An aspartate juts from a loop of the target, a rhodanese-related sulfurtransferase from Burkholderiales, placing a negative charge where the heavy and light chains of an antibody Fv met in the starting model. The structures and binding changes described here all came from computational prediction, and none was measured.

Target sequence: MSTQDILSAATQRAVDAQLPYRGAVTPAEALALLEGDSRIKLVDVRTRAERDWVGVVQIAPAQHLAVQWNLYPEGKPNPQFLEQLREVTNPDDVLLFLCRSGVRSKHAAKLATEHGYTHCFDILEGFEGNKDAAGHRKTVEGWCKAGLPWVGA

Starting antibody: VH: EVQLVESGGGLVQPGGSLRLSCAASGFKSEHYYDHWVRQAPGKGLEWVAYIFVGVKYKSYADSVKGRFTISADTSKNTAYLQMNSLRAEDTAVYYCARRRFPTYSPGHPSPGYGLVYWGQGTLVTVSS VL: DIQMTQSPSSLSASVGDRVTITCRASQSISDDVAWYQQKPGKAPKLLIYSADQLQSGVPSRFSGSRSGTDFTLTISSLQPEDFATYYCQQAFFFPTTFGQGTKVEIK

Predicted structure:
Amino acid sequence: MSTQDILSAATQRAVDAQLPYRGAVTPAEALALLEGDSRIKLVDVRTRAERDWVGVVQIAPAQHLAVQWNLYPEGKPNPQFLEQLREVTNPDDVLLFLCRSGVRSKHAAKLATEHGYTHCFDILEGFEGNKDAAGHRKTVEGWCKAGLPWVGA
Amino acid sequence: EVQLVESGGGLVQPGGSLRLSCAASGFKSEHYYDHWVRQAPGKGLEWVAYIFVGVKYKSYADSVKGRFTISADTSKNTAYLQMNSLRAEDTAVYYCARRRFPTYSPGHPSPGYGLVYWGQGTLVTVSS
Amino acid sequence: DIQMTQSPSSLSASVGDRVTITCRASQSISDDVAWYQQKPGKAPKLLIYSADQLQSGVPSRFSGSRSGTDFTLTISSLQPEDFATYYCQQAFFFPTTFGQGTKVEIK
Repeated sequence: MSTQDILSAATQRAVDAQLPYRGAVTPAEALALLEGDSRIKLVDVRTRAERDWVGVVQIAPAQHLAVQWNLYPEGKPNPQFLEQLREVTNPDDVLLFLCRSGVRSKHAAKLATEHGYTHCFDILEGFEGNKDAAGHRKTVEGWCKAGLPWVGA
Repeated sequence: EVQLVESGGGLVQPGGSLRLSCAASGFKSEHYYDHWVRQAPGKGLEWVAYIFVGVKYKSYADSVKGRFTISADTSKNTAYLQMNSLRAEDTAVYYCARRRFPTYSPGHPSPGYGLVYWGQGTLVTVSS
Repeated sequence: DIQMTQSPSSLSASVGDRVTITCRASQSISDDVAWYQQKPGKAPKLLIYSADQLQSGVPSRFSGSRSGTDFTLTISSLQPEDFATYYCQQAFFFPTTFGQGTKVEIK
């Protein structure tokens, strides 16, 4: 699947679902975009604790950014999210937002878009994905389930 | 009703400086980008710089980095392009322009990047 | 940087003709292409954004489309006021870049 096909599908998902940001990509599509152009960046919006104790995606360091959407341990919204995002990105950057299961990343993409970012994409399913019937993550969806590069804690 | 007016162009020697102004009127949005686009005589359009007003984020074309500085004064609804160390290849008509702010609403497929509003341009000539 | 290769560089046409102008991007840029019209001595005017979306106030004879990395501006029936130079612009990756222009002249 070409990079243009991925970008077209991502935008079509946003049109079809009336998303408040540029597009949505699967984890495999996100990796293909990141490998296809070094200017595209992934923003992990999970907490520092999640990165430290669960693990992180394995991609080029220059493309790998982290800005917490919620603060640990309270789980409350980070009031400095936008300011911290601006410190490591430019408003015209192509940004792919990642969280645990695809919820926080949608909120982050929406907020960034509302504040002038033009090319915000959500990474569907997140890093670990949702739980299965037995309560396990990484078994039904997500970056890890897709067999994409990552490292544990 | 929406208007952008450039001023400050003129004749300058190589190595000299000029400051261009872009006065805006009739705009109701607080969320916008001020761009400068130039056009050398008989040539095409070349993007120069933008400022995202309110955040003070600035971006420049490689050809002008380190020589040009974009700024804005929101109290005067005016953007500026300070041009230093001017060269013959900087000779052009300089336009200011504003782009569509990225918004999503019912009926919009996605935010577009289009320069919707343009001034009429100001000529800068760099010649000894 | 993304190059936008515009073709043709000029064309001659008569009123009523269908006119097609193409820009090819040097790599994938999604649908982030705008088209502008510029008349001599005037600023550019936005016609199309997001590859195929008509800007408010622009006549419906103008349309845009994309096939792969090829972007097309079409004027379905050329009018006397349409003789101008046309530019495409990509804005997916910065620096944003313009095609070199297509001059549409009276035959």

Residues are numbered sequentially along each chain rather than by an antibody convention, and antibody residues are marked heavy or light. The heavy chain lay mainly over the target's loops around Asp92 and Gly116. The light chain reached from the same aspartate across His119 to the target's first helix. Each mutant was compared with the reference, the best design up to that point, beginning with this one.

The first mutant changed light phenylalanine 93 to serine. In CDR-L3, this ring had rested against the target's Asp37, Arg39, Ile40 and Val94. The mutant was predicted to lose much of its affinity, and the model could not place it reliably on the target. Serine is probably too small and polar to cover the isoleucine, the valine and the hydrocarbon stem of the arginine.

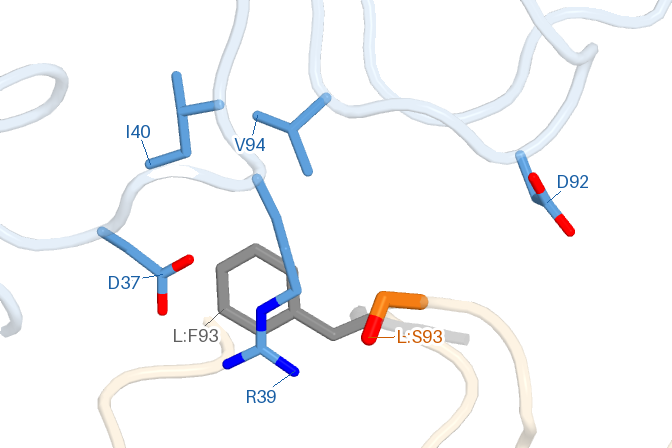
Light phenylalanine 93 to serine, overlaid on the reference pose, with the old side chain in gray, the new one in orange and the target's Asp37, Arg39, Ile40, Asp92 and Val94 in blue. Dashes in these pictures mark polar contacts in a single prediction; only those that persist from model to model count as bonds in the text.

Next door, light phenylalanine 94 to serine replaced a ring that had leaned on the target's Asp92. What followed was a predicted impairment of binding. The serine formed a hydrogen bond to Asp92, but this apparently did not repay the lost packing. An aspartate already has good partners in water, so one more hydrogen bond often earns little.

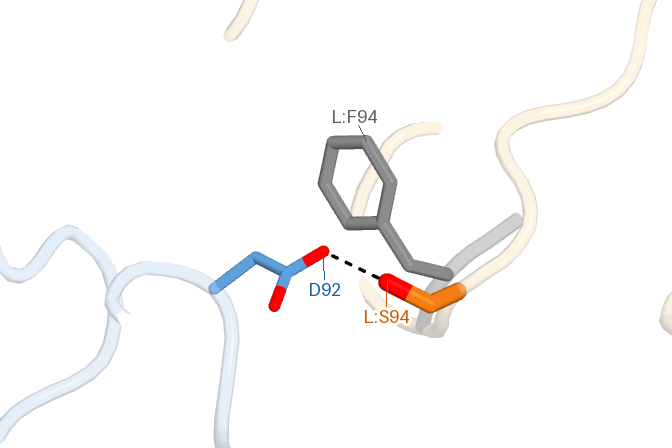
Light phenylalanine 94 to serine, beside the target's Asp92.

Two edits came together in CDR-H3, heavy tyrosine 104 to glutamate and heavy serine 110 to arginine. The tyrosine had lain against the target's Pro20, Tyr21 and Thr113, while the serine had only grazed Arg22. The modelled grip on the target tightened, and this mutant became the reference. Heavy Glu104 found no lasting partner, but heavy Arg110 reached the target's Val15, which its long stem could suit. Heavy Arg99 also traded a hydrogen bond to the target's Thr118 for a salt bridge with Asp92. The loop may have settled more favorably, though neither edit could be credited alone.

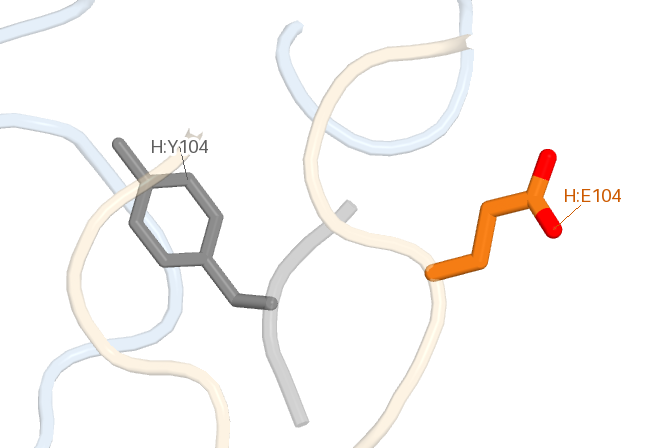
Heavy tyrosine 104 to glutamate, with the earlier antibody overlaid on the new pose and no target residue near enough to draw.

In CDR-H2, heavy tyrosine 57 to tryptophan enlarged a residue that had hydrogen-bonded to the target's Asn90 and packed against both Asn90 and Pro91. With tryptophan introduced, the predicted complex was weaker. The new ring kept Pro91 and reached Arg86, but let go of Asn90. Tyrosine's shape and hydroxyl seemed a better match for this partly polar loop.

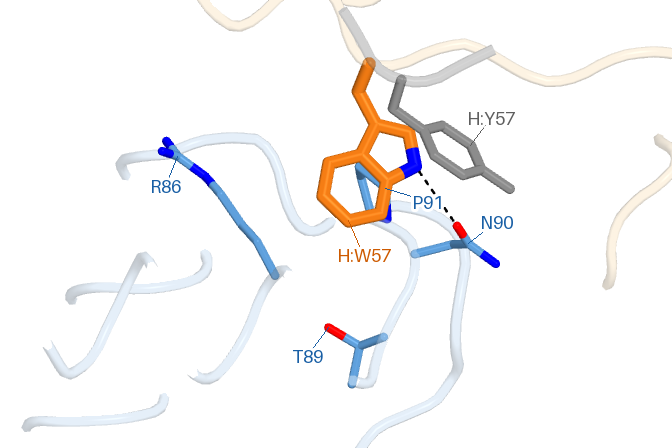
Heavy tyrosine 57 to tryptophan, with the target's Arg86, Thr89, Asn90 and Pro91.

Heavy proline 102 to phenylalanine altered a CDR-H3 residue that had sat against the target's Gly116 and Thr118. The swap left a weaker binder in the model. The phenylalanine touched Thr113 instead, and neighboring heavy Phe101 lost its contact with the target's Glu114. Glycine allows a close approach, which a compact, rigid proline could probably exploit better than a projecting ring.

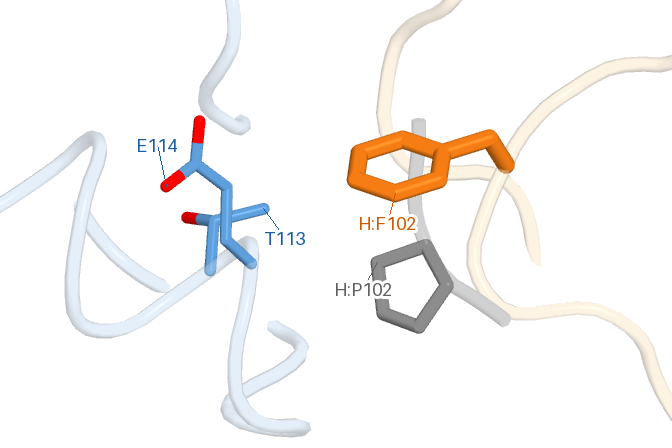
Heavy proline 102 to phenylalanine near the target's Thr113 and Glu114, with the earlier antibody overlaid on the new pose.

Heavy histidine 31 to isoleucine changed a CDR-H1 position with no consistent target contact. This mutant was expected to keep roughly the affinity of the reference, and the edit was not retained. Isoleucine did not engage the target either. Heavy Arg99 switched back from the target's Asp92 to Thr118 at no net cost, a hint that its salt bridge was not decisive.

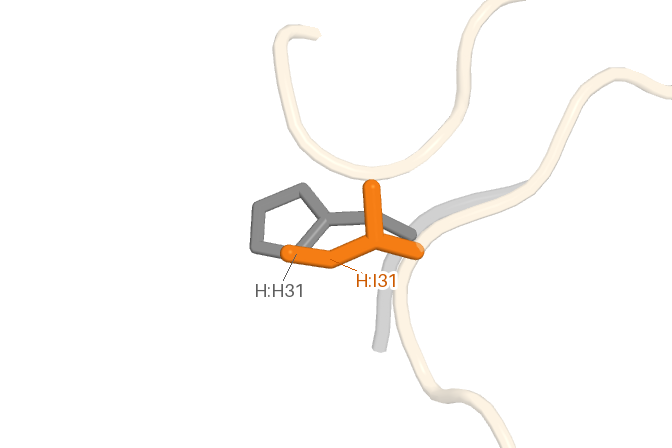
Heavy histidine 31 to isoleucine, with no target residue close enough to be shown.

The next mutant combined heavy proline 111 to leucine with light serine 30 to isoleucine. The proline had packed against the target's Arg22. The serine, in CDR-L1, had hydrogen-bonded to that arginine, touched Leu7 and bonded to Gln4 through its own backbone. The computed result was a severe impairment of binding. Heavy Leu111 only brushed Arg22, and light Ile30 kept Gln4 and Leu7 but had no hydroxyl to offer the arginine. Light Asp31 gained a salt bridge to Arg22, evidently without making up the loss. Both edits had disturbed contacts with the same target residue, so this mutant could not separate their effects.

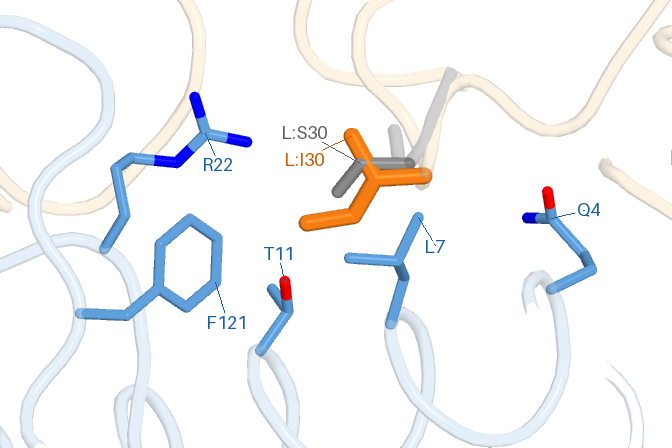
Light serine 30 to isoleucine, among the target's Gln4, Leu7, Thr11, Arg22 and Phe121.

Light phenylalanine 93 to serine then came up again, this time with heavy Glu104 and Arg110 present. The ring still covered the target's Asp37, Arg39, Ile40 and Val94 in the reference. The predicted grip loosened sharply, and once more no trustworthy pose emerged. The changes in CDR-H3 had apparently done nothing to make this packing dispensable.

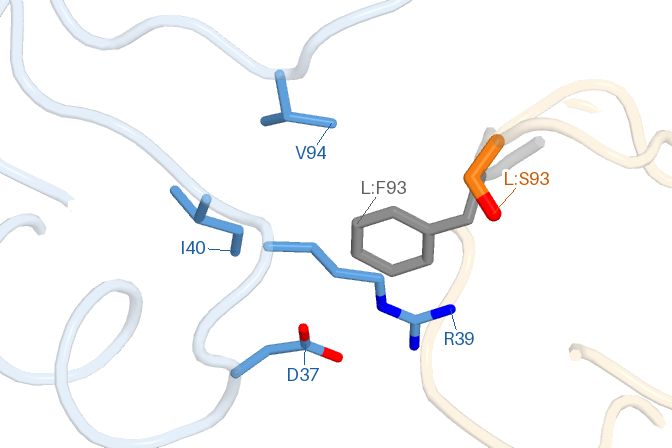
Light phenylalanine 93 to serine, superimposed on the reference pose beside the target's Asp37, Arg39, Ile40 and Val94.

Another mutant paired heavy tyrosine 113 to phenylalanine with light serine 30 to isoleucine. The tyrosine had no stable target contact, whereas the serine engaged the target's Gln4, Leu7 and Arg22. With these edits introduced, the modelled complex was weaker. Heavy Phe113 stayed clear of the target. Light Ile30 spread over the target's Leu7, Thr11, Arg22 and Phe121, but lost the hydrogen bonds to Gln4 and Arg22, and light Arg66 lost its bond to the target's Ser8. Added hydrophobic contact seemed a poor trade for this polar network, although an indirect effect of the heavy edit remained possible.

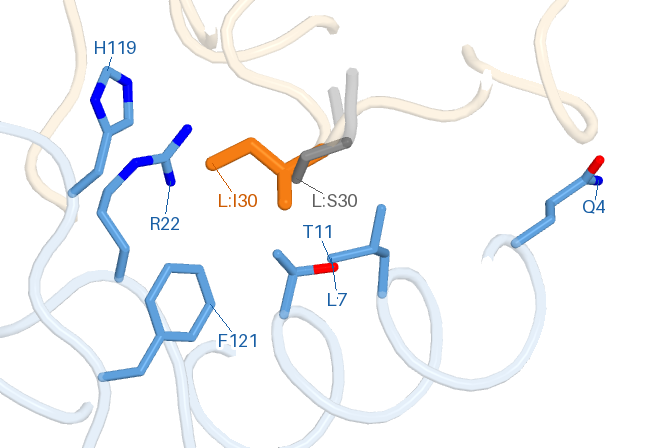
Light serine 30 to isoleucine, with the target's Gln4, Leu7, Thr11, Arg22, His119 and Phe121.

Heavy proline 111 to leucine was then made alone, removing the ring that had rested on the target's Arg22. The antibody ended up a stronger predicted binder and became the new reference. The leucine packed against the target's Thr113, which heavy Tyr104 had once touched, and the other contacts held. Leucine's reach and freer backbone plausibly allowed this fit. The result also pointed to light Ile30, alone or in combination, as the trouble in the earlier mutant containing this leucine.

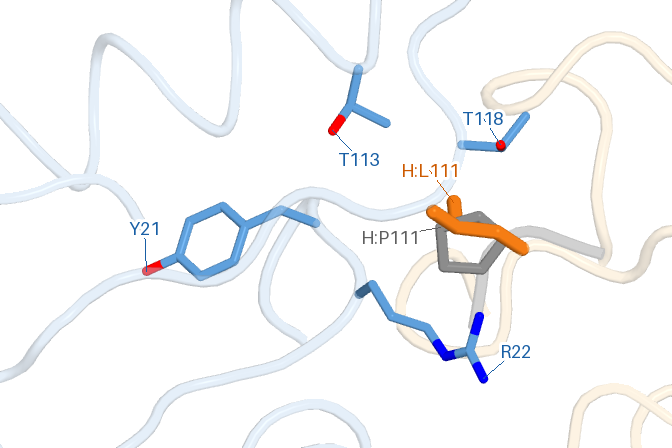
Heavy proline 111 to leucine, near the target's Tyr21, Arg22, Thr113 and Thr118.

Light aspartate 31 to asparagine came with light alanine 91 to lysine. The aspartate had skimmed the target's Gln4, Ser8 and Arg22, and the alanine's backbone had hydrogen-bonded to His119. The mutant was predicted to lose a great deal of affinity. Both new residues kept the old contacts, so these offered no direct explanation. Elsewhere, light Ser30 lost its bond to the target's Arg22, and heavy Arg99 and Pro102 also lost partners. Removing a negative charge and adding a positive one may have been unwelcome near Arg22, or the lysine may have been too bulky.

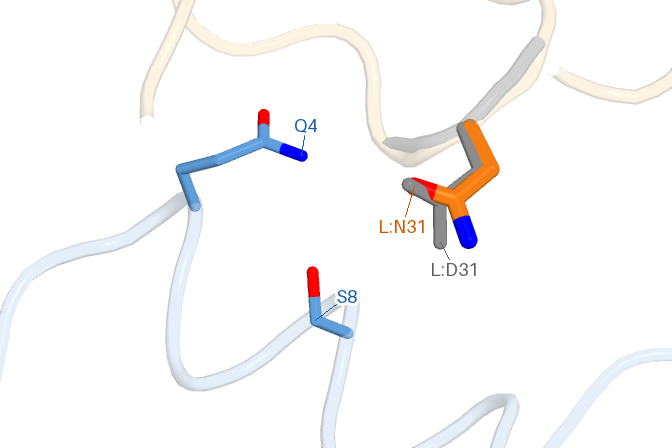
Light aspartate 31 to asparagine, beside the target's Gln4 and Ser8.

Light phenylalanine 94 to aspartate returned to the ring lying on the target's Asp92. The predicted consequence was a drastic impairment of binding, with no reliable pose. Like serine at this position, aspartate gave up the ring's packing, and it probably added repulsion between two negative charges.

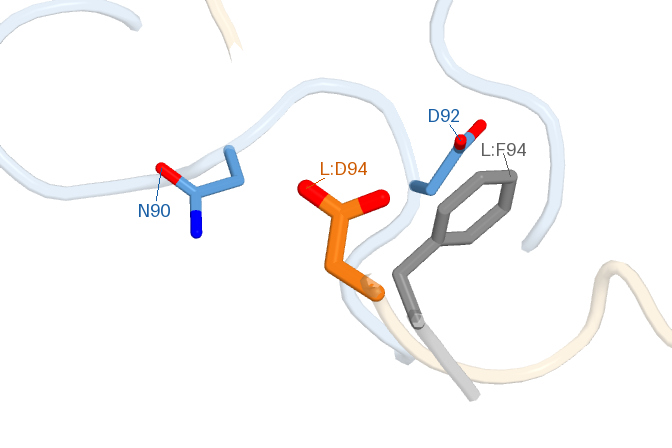
Light phenylalanine 94 to aspartate, with the target's Asn90 and Asp92.

Light aspartate 31 to asparagine was also tried with light phenylalanine 92 to valine. The aspartate lay at the fringe of the contact, while the phenylalanine packed against the target's Leu7, Val94, His119 and Phe121 and bonded to His119 through its backbone. The computed grip loosened greatly, and the model settled on no convincing placement. Valine was probably too short to fill this largely hydrophobic patch. However, light Asn31 had now appeared in two much poorer mutants and could have shared the blame.

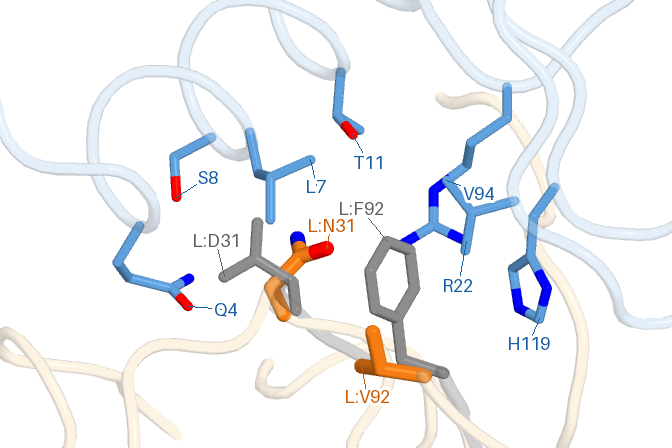
Light phenylalanine 92 to valine and light aspartate 31 to asparagine, overlaid on the reference pose with the target's Gln4, Leu7, Ser8, Thr11, Arg22, Val94 and His119.

Heavy tyrosine 50 to phenylalanine, together with light serine 30 to glycine, removed two hydroxyls. The tyrosine had packed against and hydrogen-bonded to the target's Asp92, and the serine had engaged Gln4, Leu7 and Arg22. With both introduced, the predicted complex was far weaker. Heavy Phe50 kept only the packing, and light Gly30 only the backbone bond to Gln4. Heavy Tyr57 picked up a hydrogen bond to the target's Asp92, but heavy Arg99 lost its salt bridge there. Two charged target residues had each lost a polar partner, a likely cost that could not be divided between the edits.

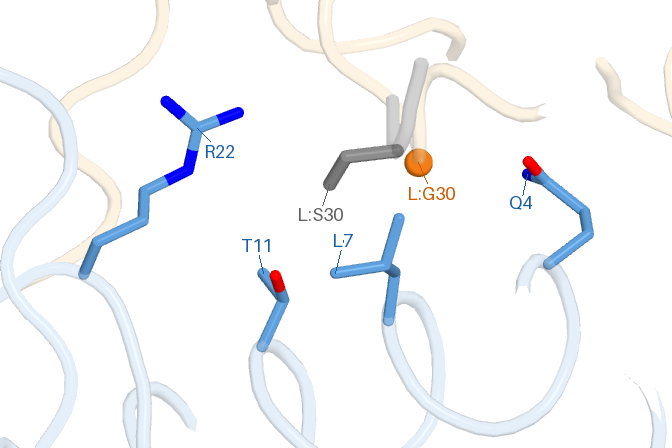
Light serine 30 to glycine, with the target's Gln4, Leu7, Thr11 and Arg22.

The best design overall carried three edits, all in CDR-H3: heavy tyrosine 104 to glutamate, serine 110 to arginine and proline 111 to leucine. It was predicted to bind better than the start, and its interface was modelled with confidence.

Final antibody: VH: EVQLVESGGGLVQPGGSLRLSCAASGFKSEHYYDHWVRQAPGKGLEWVAYIFVGVKYKSYADSVKGRFTISADTSKNTAYLQMNSLRAEDTAVYYCARRRFPTESPGHPRLGYGLVYWGQGTLVTVSS VL: DIQMTQSPSSLSASVGDRVTITCRASQSISDDVAWYQQKPGKAPKLLIYSADQLQSGVPSRFSGSRSGTDFTLTISSLQPEDFATYYCQQAFFFPTTFGQGTKVEIK

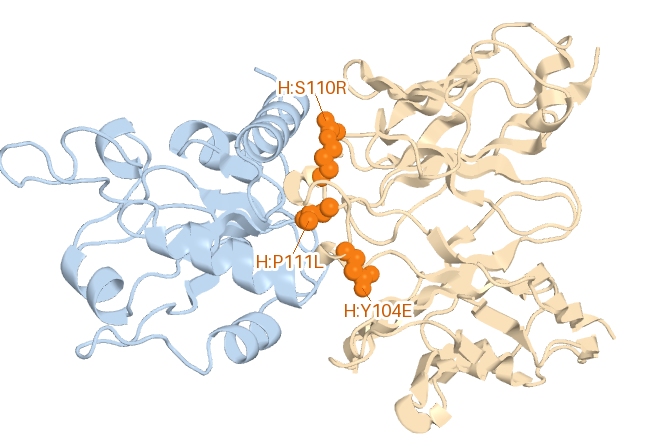
The whole final complex, with the target in pale blue, the antibody in pale orange and the side chains that differ from the start as orange spheres.

Against this target, the predictions favored large aromatic side chains in CDR-L3. The clearest cases were light Phe93 over the target's Ile40 and Val94 and light Phe94 against Asp92, with less direct support for light Phe92 beside Leu7 and Phe121. They also favored polar partners for the target's charges, although the evidence came from paired edits: a small hydroxyl at light 30 for Arg22 and a tyrosine at heavy 50 for Asp92. Near the target's Pro91 and Gly116, heavy Tyr57 and the compact heavy Pro102 were preferred to bulkier rings.

The room for predicted improvement lay further along CDR-H3, with leucine at heavy 111 against the target's Thr113 and the pairing of heavy Glu104 with an Arg110 that reached the target's Val15. The predictions argued against shrinking the CDR-L3 rings, placing an acid opposite the target's Asp92, making the light chain more positive near Arg22, or giving up the hydroxyl at light 30 for extra hydrophobic contact.